# Designing a minibinder for RecX

The target is the regulatory protein RecX from a Gammaproteobacteria bacterium.

Target sequence: MRTRRSKLKPEQAHDPLYLRKTAMDYLARREHGEQELVRKLARRGFDAEMVETAVADLKADGLLSDIRFAEAFVNSRFRRGSGPQKIQAELRERGIDADLISVSIEAYDDQWRQRIREVREKKFGAVLPGDFRERSRQMRFLQQRGFTAEQISGVFKDE

Starting binder: SEEEKETEEIRKELRERAAYRAGIYAGEVLKKAGPEAAAALLKEAAEKIEEWDKEDPAKDWDDD

Backbone model:
Amino acid sequence: MRTRRSKLKPEQAHDPLYLRKTAMDYLARREHGEQELVRKLARRGFDAEMVETAVADLKADGLLSDIRFAEAFVNSRFRRGSGPQKIQAELRERGIDADLISVSIEAYDDQWRQRIREVREKKFGAVLPGDFRERSRQMRFLQQRGFTAEQISGVFKDE
Amino acid sequence: SEEEKETEEIRKELRERAAYRAGIYAGEVLKKAGPEAAAALLKEAAEKIEEWDKEDPAKDWDDD
């Protein structure tokens, strides 16, 4: 967290206005997943039943959306050079529905081929490796970034 | 640089999202507690947006 959080006082932990303010501050910074926001508010010390009610209200108001969160998350990780396997794993950890993960990643299907090339070039330079050891090193790097075996193979097939 | 342009676009998105949501919440506070309370909330939101503008836009994604 960017600011040091103090423990909630008992009156704050059961204050629905303060709970909604806190949640809206989180959502102002970026989109959040439903489970993510529940966990953040619980970690802050808010009453569990009140958190569930507040999250339901925010969903009904259109201020909280797993759909928007997944789209924003994929976009952010795509720009940071993460591959689809890593993004999928991270969204799964955050409790996003499997079908929503698939749809959100598939929105980038025609961009992965270019993106993996950009990520490789930024790390290693434009020239493709001619040497087996260097190629293997670069492939391992791209695998750790979360690109698929098919995507990685495609980068080096254009030699 | 291209990275500076991309970072600035992300900050613009953050500012717009934060202002929109602050406006929604300020409207709720205006209705329940009056214009002075709503104005104070909007001032607080602006101060927070200024703070966020100085930070790495991706930092909060990694707090989980």

All structures and binding effects here are model predictions, and experiments could show something different.

## The side chains of helices 1 and 2

Q: The starting binder has no reliably placed complex, so its contacts are unknown. What happens with Glu28→Thr in its first helix and Lys48→Arg in its second?

A: The pair is expected to hurt binding. This candidate cannot be placed reliably either, so contacts offer no explanation, and neither mutation can be blamed alone.

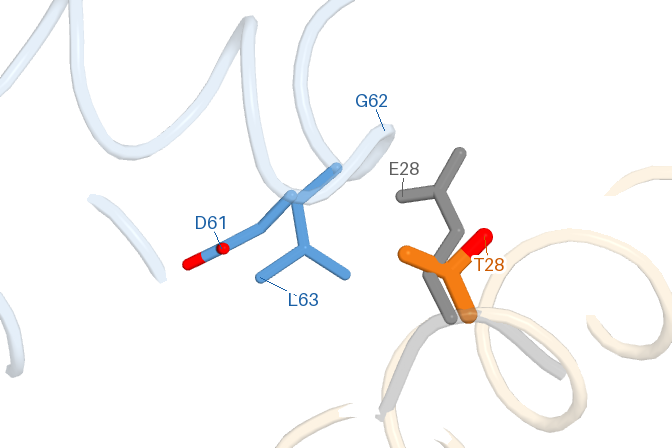
Glu28→Thr is shown with target Asp61, Gly62 and Leu63, with the old binder laid onto the new pose (old side chain gray, new one orange, target residues blue). Here and below, any dashes link polar atoms that lie close in one sampled model; the discussion ignores those that don't recur across predictions.

Q: How does the starting binder respond to Glu28→Gln alone?

A: This is predicted to diminish binding. Glutamine keeps roughly the same shape without the charge, so the charge may matter, but the pose remains too uncertain to tell.

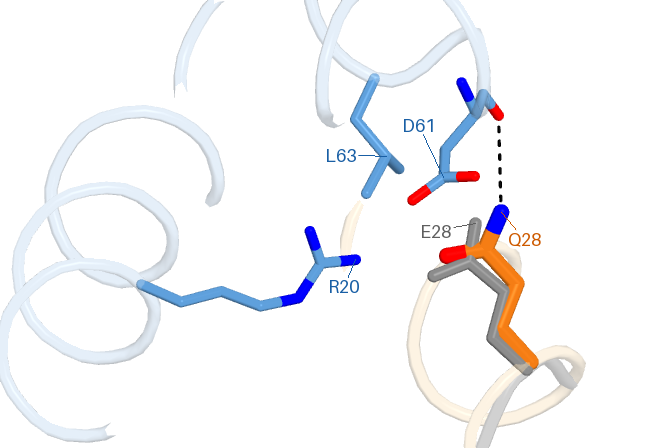
Glu28→Gln appears with target Arg20, Asp61 and Leu63, with the old binder overlaid on the new pose.

Q: Binder Trp52, in helix 2, also has no assignable contacts. What does Trp52→Leu do?

A: The smaller hydrophobic side chain is predicted to be damaging. No trustworthy pose emerges to show why.

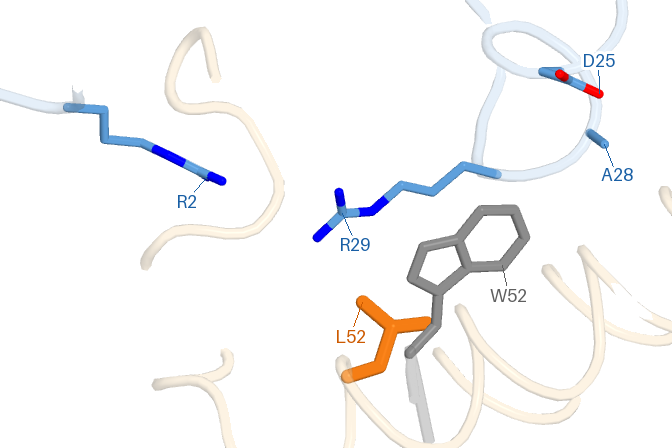
Trp52→Leu is drawn with target Arg2, Asp25, Ala28 and Arg29.

Q: What about an acid at the same position, Trp52→Asp?

A: This is expected to hurt too, and the start remains the running best. The pose is still unresolved, though both results suggest that the large aromatic ring supplies something leucine and aspartate lack.

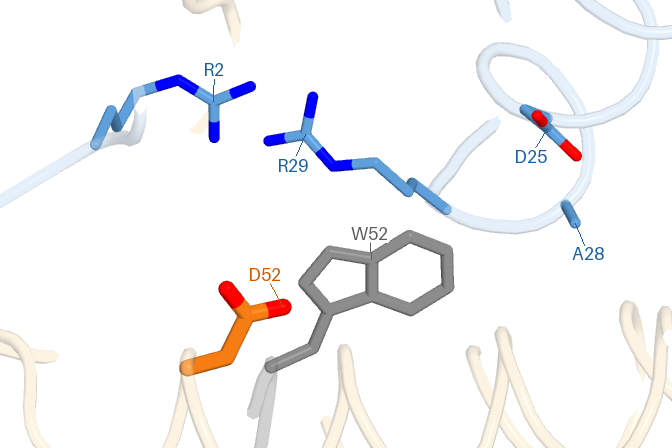
Trp52→Asp is drawn with target Arg2, Asp25, Ala28 and Arg29.

## Around target Arg29 and Arg30

Q: Still without known contacts, the starting binder receives Arg17→His in helix 1 and Asp64→Asn at its C-terminus. What follows?

A: Together they are predicted to boost binding greatly, and both carry forward in the new running best. The complex is now well defined. Binder His17 hydrogen-bonds to the backbone of target Leu27 and rests against target Ala28, Arg30 and Glu31, while the backbone of binder Asn64 hydrogen-bonds to target Arg43. A compact, mostly neutral histidine may sit beside target Arg30 more easily than a long, positive arginine, but no candidate separates the two mutations.

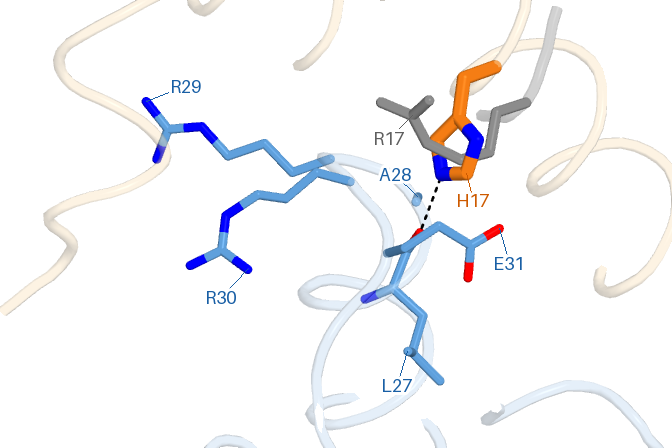
Arg17→His is shown with the target stretch from Leu27 to Glu31.

Q: Binder Asp60, in helix 3, lies against target Arg29 and Arg30, forms salt bridges with both, and hydrogen-bonds to that Arg30 through its own backbone. What is the effect of Asp60→Ile?

A: It is predicted to be advantageous, and Ile60 joins the running best. Isoleucine gives up the salt bridges but keeps the packing and the backbone bond. Nearby, binder Asn64 gains a hydrogen bond and packing with target Glu36, and binder Asp63 stops leaning on target Lys40. A plausible reason is that the hydrocarbon stems of the arginines suit a nonpolar partner, while exposed salt bridges are often worth little.

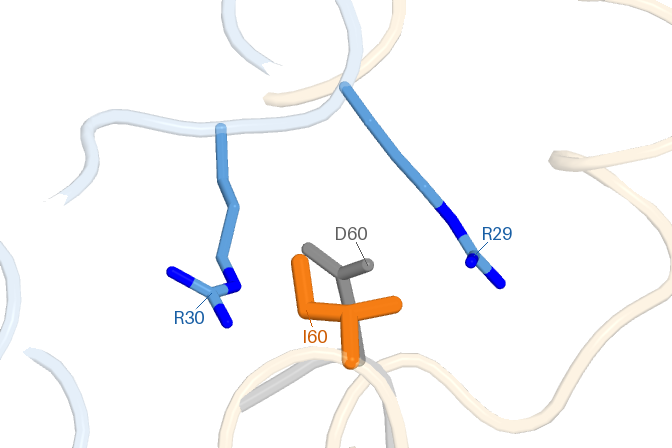
Asp60→Ile is shown with target Arg29 and Arg30.

## Helix 1 and target Arg79

Q: Binder Glu13 forms a salt bridge with target Arg79, and binder Ala18 only grazes target Ala28. How do Glu13→Asp and Ala18→Trp fare together?

A: They are predicted to be tolerated, with no clear gain, and are not kept. The shorter Asp13 hydrogen-bonds to target Asn75 instead, and Trp18 lies against target Arg29 and hydrogen-bonds to its backbone. Among other shifts, binder Trp61 loses its hydrogen bond to target Ser76. The gains and losses may roughly cancel.

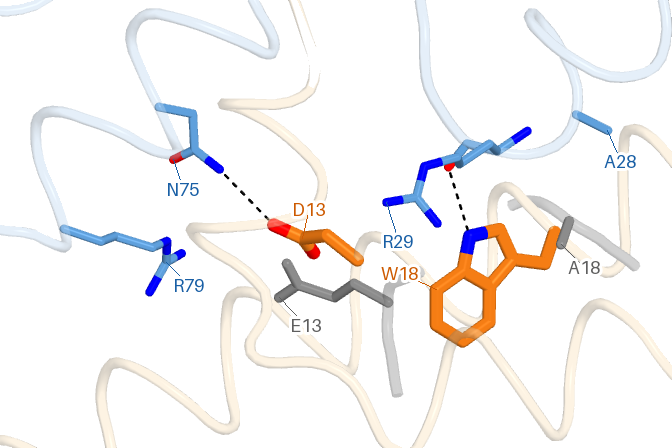
Glu13→Asp and Ala18→Trp appear with target Ala28, Arg29, Asn75 and Arg79.

Q: Binder Glu6 also makes a salt bridge with target Arg79. What comes of Glu6→Gln?

A: Predicted binding hardly changes, and the running best stands. Gln6 makes only glancing contact with that arginine, and binder Asn64 loses its hydrogen bond to target Glu36. Binder Glu9 and Glu13 also pair with target Arg79, which may make this bridge dispensable.

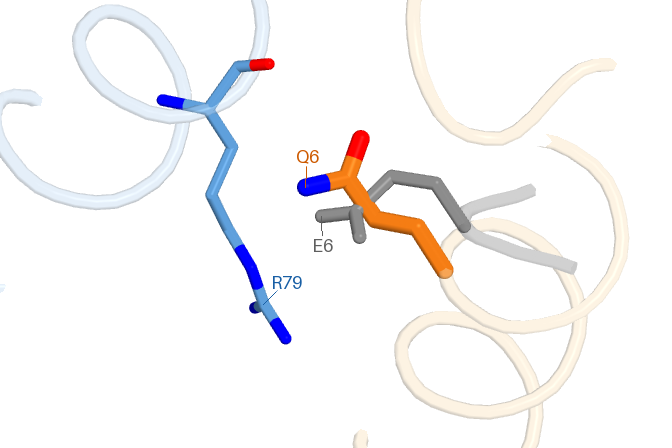
Glu6→Gln is shown with target Arg79.

## The target helix bearing Arg20 and Met24

Q: In the running best, binder Glu28 forms a salt bridge with target Arg20 but sits near the like-charged target Asp61. What does Glu28→His do?

A: It is predicted to diminish binding. His28 finds no lasting partner, and neighboring contacts rearrange, with binder Ile24 slipping off target Leu63. The salt bridge seems to outweigh the nearby repulsion, which would also fit the earlier glutamine and threonine candidates.

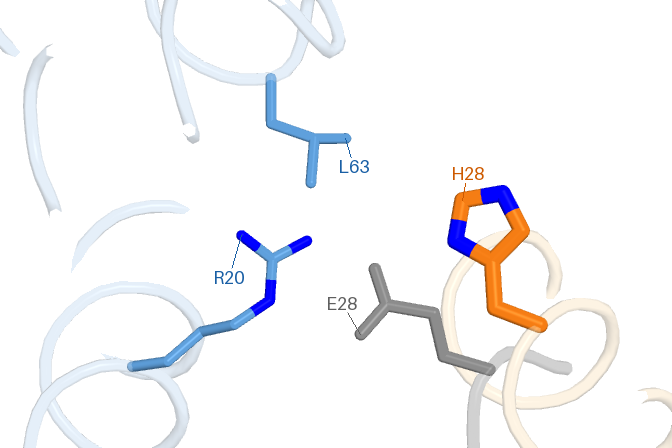
Glu28→His is drawn with target Arg20 and Leu63.

Q: Binder Tyr25 rests on target Lys21 and Met24. How does Tyr25→His compare?

A: The mutation is predicted to be tolerated, though it is not adopted. His25 covers the same target residues, while binder Asn64 loses touch with target Glu36. A smaller aromatic ring appears sufficient for this patch.

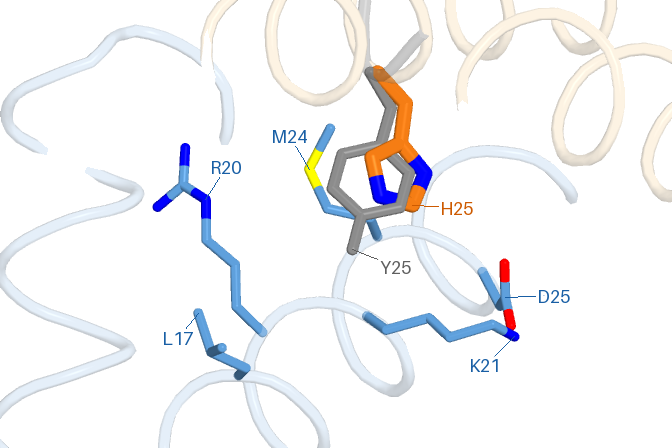
Tyr25→His appears with target Leu17, Arg20, Lys21, Met24 and Asp25.

Q: And if that same tyrosine undergoes Tyr25→Arg?

A: Arginine is expected to hurt. It still meets target Met24, but loses the packing against target Lys21 and brings a positive charge near target Arg20. Repulsion and the missing ring probably explain why it differs from histidine.

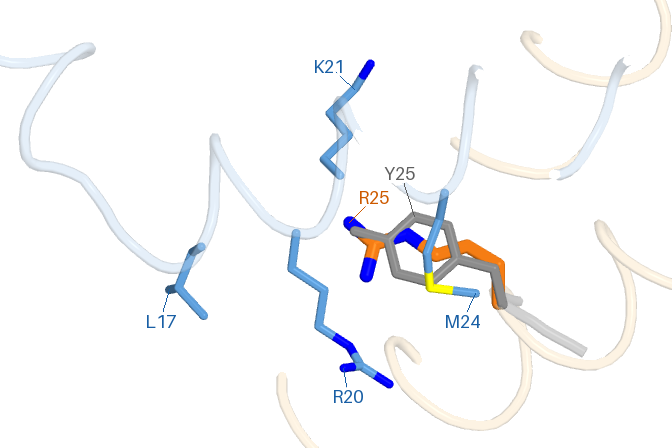
Tyr25→Arg appears with target Leu17, Arg20, Lys21 and Met24.

## Helix 3 and its surroundings

Q: Binder Trp61 nestles among target Arg30, Phe69, Ala72, Phe73 and Ser76. It hydrogen-bonds to that serine and, through its backbone, to target Arg94. What happens with Trp61→Phe?

A: Binding is expected to stay about level, and the running best keeps tryptophan. Phe61 retains the packing and the backbone bond but lacks the bond to serine. Elsewhere, the backbone of binder Ala58 gains a hydrogen bond to target Arg80, and binder Asp63 gains a salt bridge with target Arg29. Filling this pocket with an aromatic ring probably matters more than the serine bond.

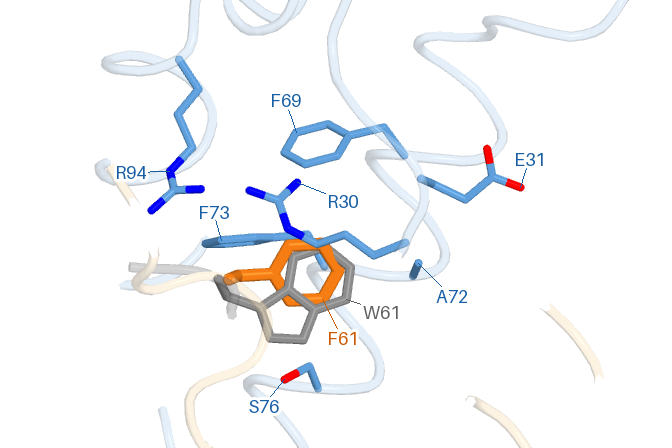
Trp61→Phe is shown with target Arg30, Phe69, Ala72, Phe73, Ser76 and Arg94.

Q: Binder Glu13 pairs with target Arg79, and binder Ile60 lies against target Arg29 and Arg30. What results from Glu13→Gln with Ile60→Asp?

A: The combination is predicted to be severely damaging. Gln13 scarcely reaches target Arg79, and binder Glu9 loses its bridge there too. Asp60 forms salt bridges with target Arg30 and Lys40, but binder Asp63 loses its bridge to target Arg30, and binder Trp61 its bond to target Ser76. Undoing the favorable isoleucine likely explains part of the drop, while the share due to Gln13 is not isolated.

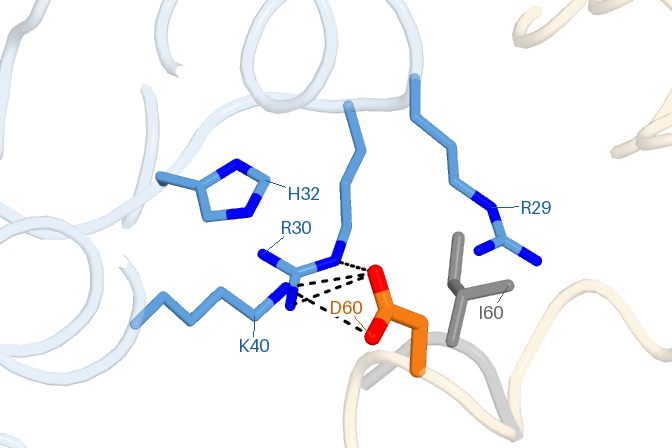
Ile60→Asp is drawn with target Arg29, Arg30, His32 and Lys40.

## Along the face of helix 1

Q: Binder Glu6 pairs with target Arg79. Binder Arg21 lies against target Leu27, Ala28 and Leu63, hydrogen-bonds to the backbone of that Leu63, and forms a salt bridge with target Glu31, although target Arg68 is close. What do Glu6→Leu and Arg21→Glu do?

A: They are predicted to diminish binding. The binder shifts, leaving Leu6 without a steady partner, while Glu21 pairs with target Arg20 and touches target Met24. Binder Glu9 and Glu13 lose their bridges to target Arg79, and binder His17 loses its bond to target Leu27. Charge reversal near target Glu31 could drive the shift, but Leu6 may contribute.

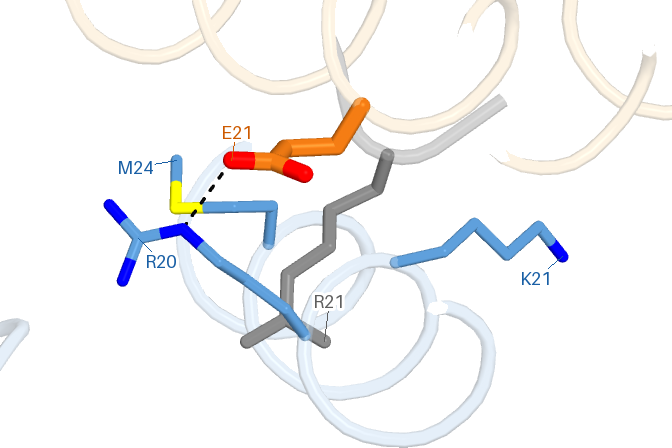
Arg21→Glu is shown with target Arg20, Lys21 and Met24, with the old binder overlaid on the new pose.

Q: Binder Ile10 leans on target Arg79. What is expected of Ile10→Lys?

A: The mutation is expected to hurt. Lys10 hardly contacts the arginine, binder Glu6 loses its bridge to it, and binder Asn64 parts from target Glu36. The likely cause is a positive charge replacing a nonpolar surface beside a positive residue.

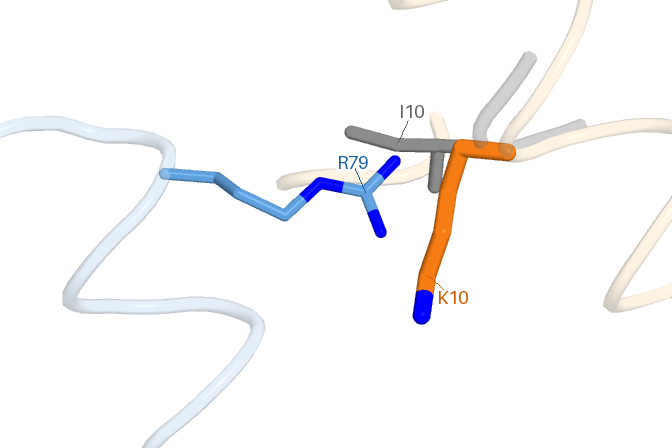
Ile10→Lys is drawn with target Arg79.

Q: Near the binder's N-terminus, Glu3 forms a salt bridge with target Lys122. How does Glu3→Val fare?

A: Valine is predicted to be tolerated, and the running best is unchanged. Val3 only brushes the lysine, and binder Asn64 again loses its contacts with target Glu36. This peripheral bridge appears to add little.

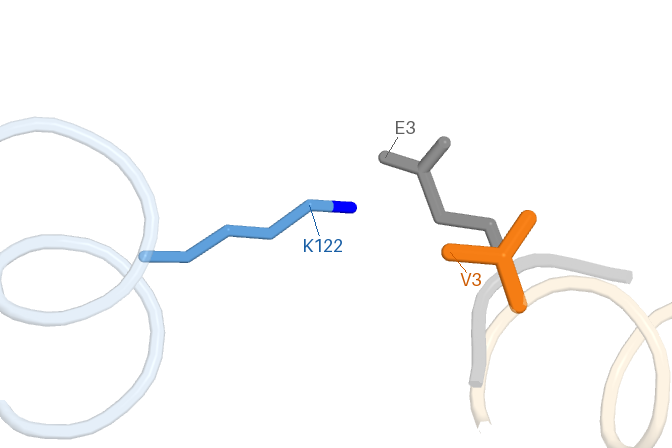
Glu3→Val is drawn with target Lys122.

## The whole interface

The best design overall carries Arg17→His, Asp60→Ile and Asp64→Asn. It has a confidently modelled interface and is predicted to bind far better than the start.

Final binder: SEEEKETEEIRKELREHAAYRAGIYAGEVLKKAGPEAAAALLKEAAEKIEEWDKEDPAKIWDDN

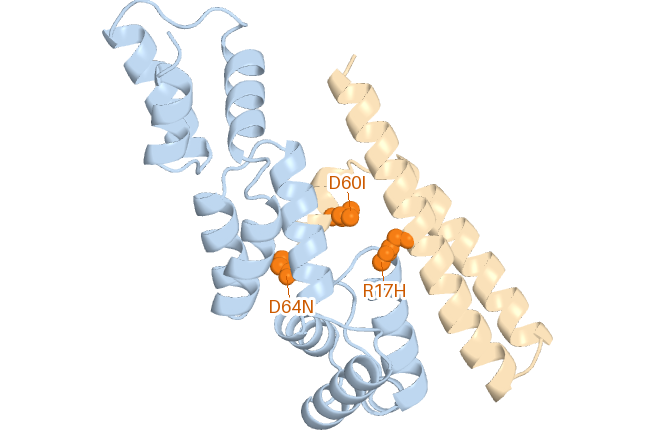
The final complex shows the target in pale blue and the binder in pale orange, with binder His17, Ile60 and Asn64 as orange spheres.

The predictions favor a binder that meets this arginine-rich surface with close packing as well as negative charge. Around target Leu27 to Glu31, they favor a compact histidine at binder position 17, tested only together with Asn64, and nonpolar isoleucine over aspartate at position 60. Aromatic rings suit binder position 61 (Trp or Phe) by target Phe69 and Phe73, and position 25 (Tyr or His) over target Lys21 and Met24. Binder Trp52, which rests on target Ala28 and Arg29 in the final model, is preferred to leucine or aspartate.

Among charged contacts, the predictions favor an acid at binder position 28 for target Arg20, and a group of acids around nonpolar binder Ile10 for target Arg79. They probably also favor binder Arg21 opposite target Glu31. Binder Glu3 or Glu6 can individually lose its charge at little predicted cost.

The changes to avoid, by these predictions, are positive side chains at binder positions 10 and 25, loss of the acid at 28, and aspartate at 52 or 60. An acid at binder position 21 is also suspect, though it is seen only in a double mutation.